A minibinder for a universal stress protein

The site on this target, a universal stress protein family member from unclassified Halobacteriales, poses a mixed chemical problem. A strand offers backbone hydrogen bonds, while a neighbouring helix and loop present nonpolar side chains among charged ones. A partner must cover the oily surface and compensate the polar groups for the water it displaces.

The target sequence is: MRVIVGVNGSESAMAALDAAVERARTADDDLTVAVYGGPNPVDVVETQVRDRLSTLEIDVSVERLEGHPGGLLVERAEQGEFDRIVLAGGTRSPLGKIQFDSTVEFVLMNAQTAVTLIR

The starting binder, of 92 residues, is: SNNPWPDDGYIQVIGKDGGSVDKDFYLELLSQVEDEVMLKIVLNIAKKALEAKQFEDVSDEKQELMKEIVEQFENGEITAEEFVEKLKEVLN

Predicted structure:
Amino acid sequence: MRVIVGVNGSESAMAALDAAVERARTADDDLTVAVYGGPNPVDVVETQVRDRLSTLEIDVSVERLEGHPGGLLVERAEQGEFDRIVLAGGTRSPLGKIQFDSTVEFVLMNAQTAVTLIR
Amino acid sequence: SNNPWPDDGYIQVIGKDGGSVDKDFYLELLSQVEDEVMLKIVLNIAKKALEAKQFEDVSDEKQELMKEIVEQFENGEITAEEFVEKLKEVLN
């Protein structure tokens, strides 16, 4: 499959990246990693992702989403004819509520491409 | 943790039991509907998952009831509050 995984550098996003990489090895996916800013600036996230991919010993495309990341991710997935968007499936607030970052919210509201959330 | 995901369906929640929408996860999202953003998210998840009958541990009959509730809401027949409460009732 053609798979795009969105990563903002959070622990949950890095877990989603690991899961996407493992599937790509097993299923022979064409994997693209789209990095975007969150708690950390996008250039820090990109460095973190490239280091992780080097550790995992996989050579996949890495792209930066500079601008509105949710809109760019949805657009990139459609125009690139991706079969699936992979994202972190949320974290919990101190009160125990499920929280999505704004990029995940936008994708869940707007994507026509299939979405996989990694929890 | 490292098993291939199924290729089918519009939406998946990968966790303990595979690539279907977890009933308890969705119930938890429903309990958090406080604004239009979360309402749109739970609505979109339901519409997409029900097309493929992707709710885990929910009978086909219950998923058809949920489709009717979604249609009632989209047709303006019930309020957002009624939509959320009716879905919770079917799933509990």

All structures and effects on binding here are a model's plausible estimates, not measurements. Each candidate makes replacements in the running best, initially the starting binder.

The first candidate is N44I's written form N44->I + K48->N. Binder N44 hydrogen-bonds to the backbone of target L108, and K48 grazes target Q112. The pair is predicted to weaken binding and is dropped. I44 only brushes target L108, and N48 finds no steady partner. Isoleucine's side chain cannot hydrogen-bond, which may explain the loss.

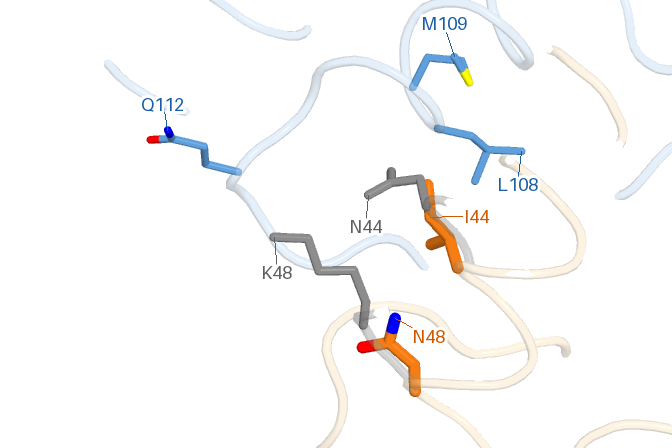
N44->I + K48->N near target L108, M109 and Q112, with old side chains gray, new ones orange and target residues blue. Each close-up shows one of several predicted models, with close polar atoms joined by dashes; only those that persist from model to model count as bonds in the text.

In I11->M + Q32->V + V37->K + K48->T, the old residues touch, respectively, target V115, K97 and I98, E105 and M109, and Q112. When these are applied, binding should weaken, so the starting binder stays. M11 pairs with the backbone of target L117 and K37 forms a salt bridge with target E105, but V32 loses target I98, perhaps outweighing those gains.

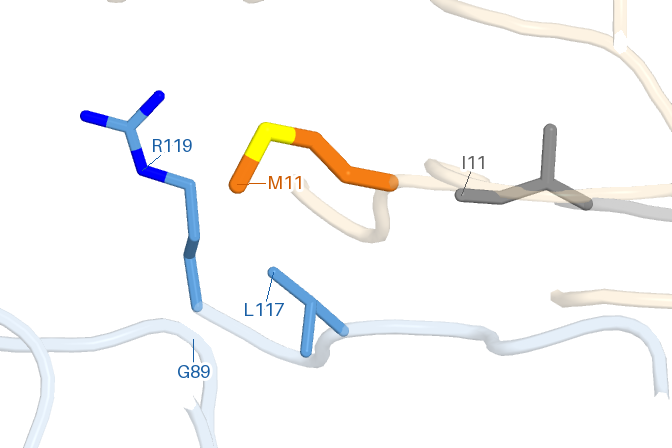
I11->M beside target G89, L117 and R119, with the old binder laid onto the new pose.

Next comes W5->F + K48->N. Binder W5 spreads over target A19, A20, R23, V86, T116 and I118, while K48 skims target Q112. When the pair is modelled, the complex is stabilized, and both carry forward. F5 keeps target T116 and I118, and N48, with binder N44 present this time, hydrogen-bonds to the backbone of target A111. The binder's strand also appears to realign, bringing I14 to target A114. Either replacement could be responsible.

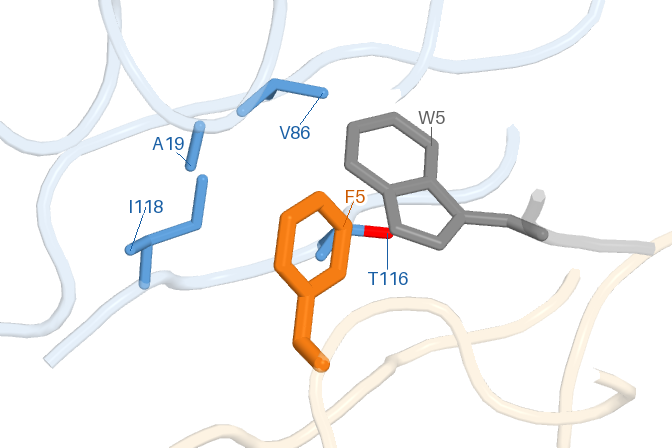
W5->F beside target A19, V86, T116 and I118, with the old binder laid onto the new pose.

Q32->I + I41->W alters a glutamine bonded to the backbone of target I98 and an isoleucine resting against target E105, L108 and M109. The computed result is far weaker binding, and neither is kept. No reliable arrangement emerges, so crowding by tryptophan and a lost hydrogen bond remain conjectures.

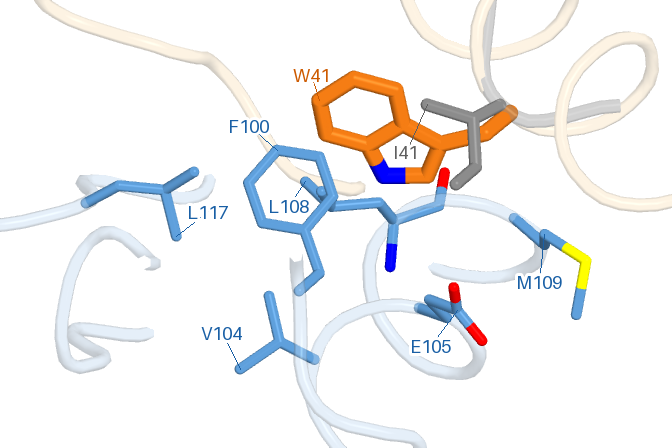
I41->W laid onto the earlier pose, among target F100, E105, L108 and M109.

I14->A + I41->A shortens side chains that meet target A114 and the target helix, respectively. Against the running best, it likely loses heavily on binding. A14 makes only glancing contacts, and A41 retains just target L108. Alanine probably covers too little nonpolar surface.

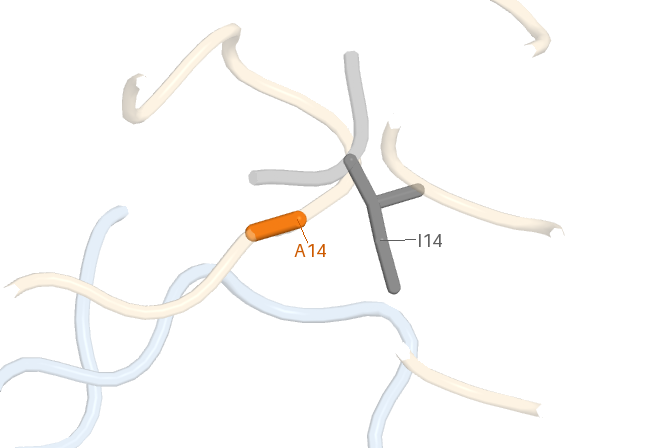
I14->A, with the old binder laid onto the new pose and no target residue close enough to draw.

P4->R + I41->H changes a proline lying against target R23 and the same helix-facing isoleucine. With these in place, predicted binding falls sharply, and both are discarded. The binder has no dependable placement. Arginine might repel target R23, and polar histidine may suit target L108 and M109 poorly.

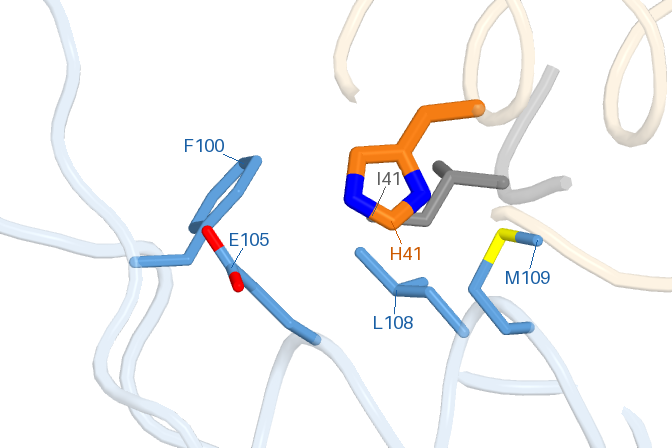
I41->H with target F100, E105, L108 and M109.

In D8->N + F73->Y, binder D8 has a backbone hydrogen bond with target R119, while F73 has no steady target contact. The pair is expected to leave binding about as it is, and is not adopted. Neither new residue holds the target, suggesting that the bond at position 8 matters little.

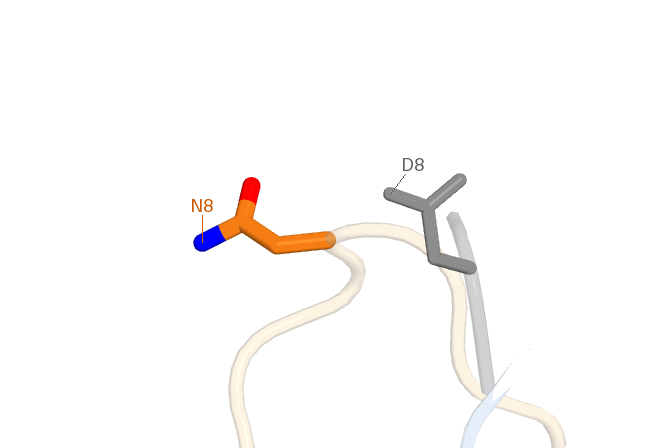
D8->N, with the old binder laid onto the new pose and no target residue within drawing range.

G9->T + I41->H replaces a glycine that skims target L117 and R119, along with the isoleucine on the target helix. Binding should weaken greatly, so the running best stands. Again no trustworthy complex results. Histidine is common to both such losses, which casts suspicion on it without isolating it.

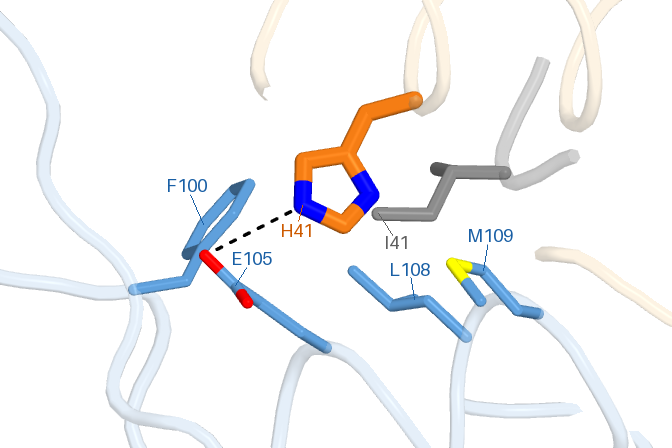
I41->H beside target F100, E105, L108 and M109.

In N2->S + I14->P, binder N2 has no lasting target partner and I14 rests on target A114. The modelled complex is stabilized, making this the running best. S2 stays free and P14 only grazes target A114, but binder I11 now lies against target G90 and L117, and Q12 against target T116. Proline restricts the backbone and may help seat the adjoining strand.

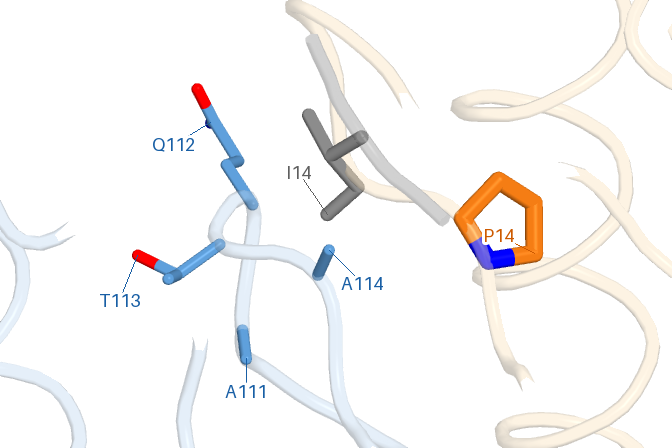
I14->P near target A111, Q112, T113 and A114.

Q32->E + N48->F changes amides that hydrogen-bond to the target backbone at I98 and A111, respectively. Computed binding is much weaker, and the pair is set aside. E32 keeps its bond but no longer packs against target I98, while F48 trades its bond for contact with target Q112. Binder K16 also loses its packing there, so the ring may disturb its neighbours.

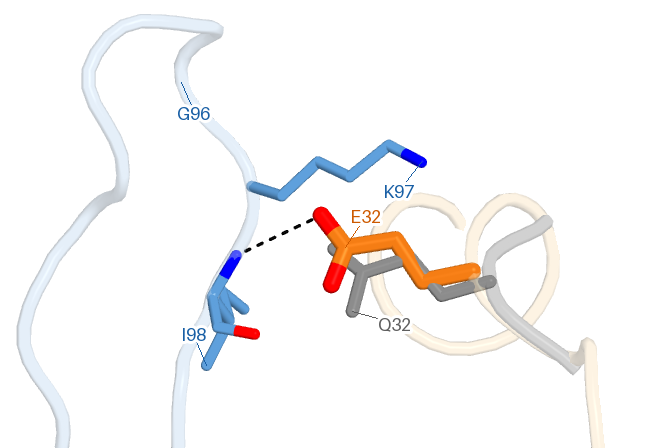
Q32->E beside target G96, K97 and I98.

Y10->V + Q12->D + P14->N + N48->S follows. The old residues touch, respectively, target T116 and I118, R84 and T116, A114, and A111. This candidate likely loses to the running best by a wide margin. D12 gains a salt bridge with target R84, but V10 and N14 touch only lightly, S48 has no steady partner, and binder K16 releases target Q112. New charge pairing apparently cannot repay the lost packing and hydrogen bonds.

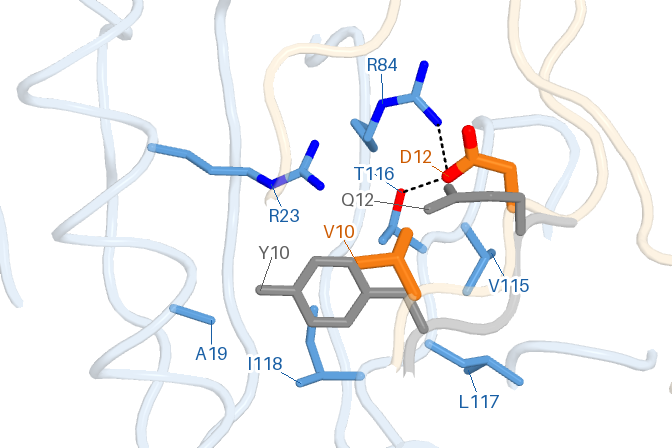
Y10->V + Q12->D with target R84, T116, L117 and I118.

In N3->R + P4->S + V13->I + K53->G, binder P4 touches target M1, R23 and R84, V13 lies against target L108 and V115, and the others lack steady target contacts. With these in place, predicted binding rises, and all carry forward. I13 keeps valine's contacts, S4 merely brushes target R23, and R3 and G53 stay free. Isoleucine may fill the space better, but the contacts do not settle the cause.

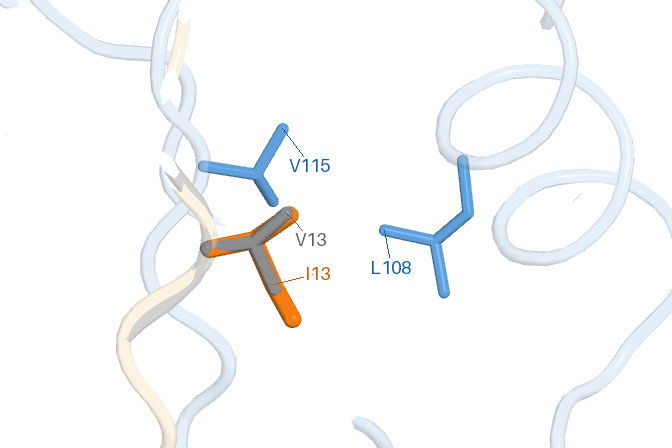
V13->I against target L108 and V115.

K16->R + N48->Q alters residues bonded to the target backbone at Q112 and A111, respectively. The pair is predicted to weaken binding and is dropped. R16 keeps its backbone pairing and adds a salt bridge with target E78, but Q48 rests on target Q112 without the bond to A111. The longer amide may fit poorly, and binder I11 and I13 also lose some former contacts.

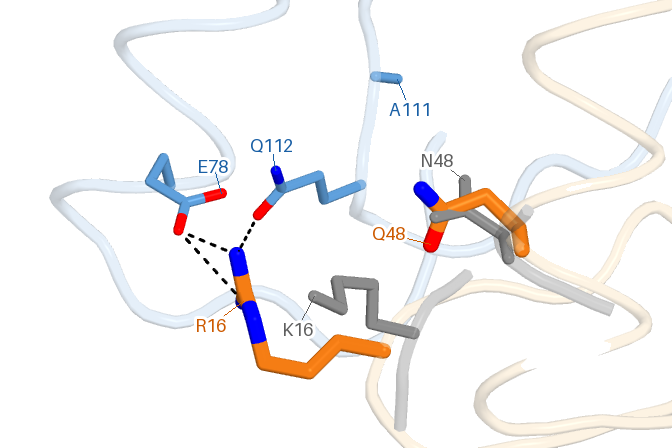
K16->R + N48->Q near target E78, A111 and Q112.

In F5->P + K40->R, binder F5 covers target R23, R84, V86 and T116, and K40 meets target M109. Binding should persist about unchanged, and the running best stays. R40 still meets target M109, while P5 makes no steady contact, suggesting that the ring is dispensable.

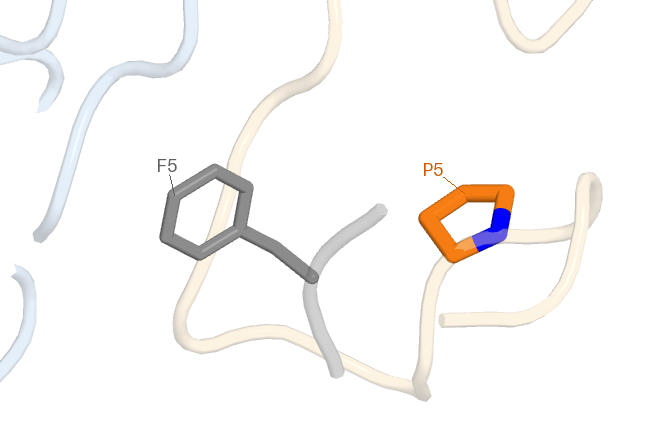
F5->P, with the old binder laid onto the new pose and no target residue near enough to show.

S1->N + F5->L + Q12->Y + F83->Y changes that same ring, a glutamine bonded to target R84 and T116, and two residues away from the interface. The modelled complex is essentially unaffected in stability, and nothing is adopted. Of the new residues only Y12 holds the target, lying against R84. Its packing may offset the lost hydrogen bonds.

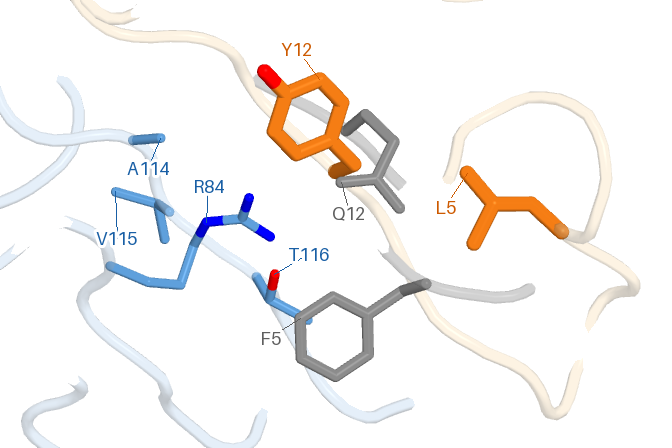
F5->L + Q12->Y with target R84, A114, V115 and T116, the old binder laid onto the new pose.

In L29->W + I41->F, binder L29 touches target I98 and F100, and I41 touches target F100, E105, L108 and M109. The computation gives far weaker binding, and neither is kept. W29 retains only target I98, and F41 only target F100 and L108. The larger rings reach less of the target, probably because their shapes prevent close packing.

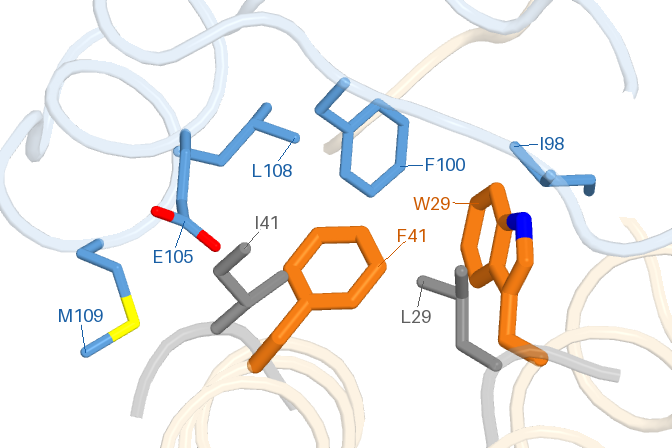
L29->W + I41->F among target I98, F100, E105, L108 and M109.

In S1->L + K16->E + E28->H + N48->A, binder S1 is free, K16 pairs with target Q112, E28 forms a salt bridge with target R92, and N48 bonds to target A111. Against the running best, this likely loses badly on binding. No credible placement emerges, so blaming the loss of the salt bridge or the amide is only an inference.

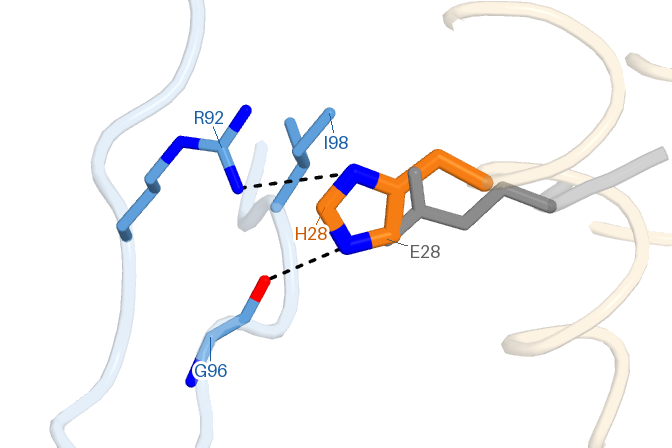
E28->H near target R92, G96 and I98.

The overall best carries N2->S + N3->R + P4->S + W5->F + V13->I + I14->P + K48->N + K53->G. It is predicted to bind far better than the start, with a confidently modelled interface.

Its sequence is: SSRSFPDDGYIQIPGKDGGSVDKDFYLELLSQVEDEVMLKIVLNIAKNALEAGQFEDVSDEKQELMKEIVEQFENGEITAEEFVEKLKEVLN

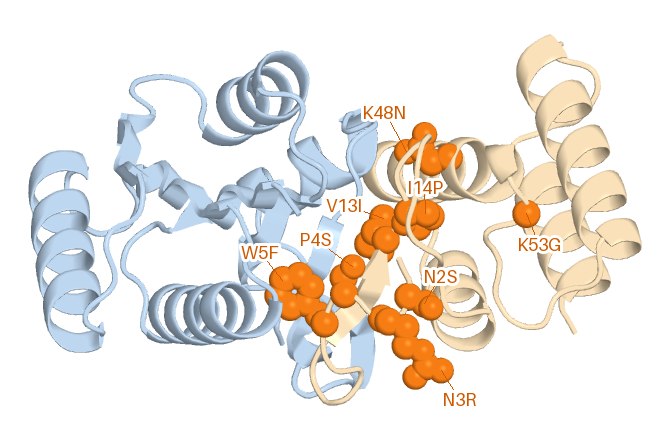
The whole final complex, with the target pale blue, the binder pale orange and side chains that differ from the start as orange spheres.

The predictions favor a binder that pairs antiparallel with the target's strand, joining the backbones of binder G9, I11, I13 and K16 to target R119, L117, V115 and Q112. Aromatic Y10 and branched I11 and I13 add packing, with proline following at binder position 14. On the binder's helices, they favor medium aliphatic side chains at 29 and 41, covering target I98, F100, L108 and M109. Around these, binder amides Q32, N44 and N48 bond to the target backbone, and acidic E28 and E34 meet target R92 and K97.

Binder positions 5 and 40 appear more forgiving. The predictions disfavor rings or alanine at 41, replacing the backbone-binding amides, and gaining salt bridges at the cost of packing, although each of these lessons rests on replacements made in combination.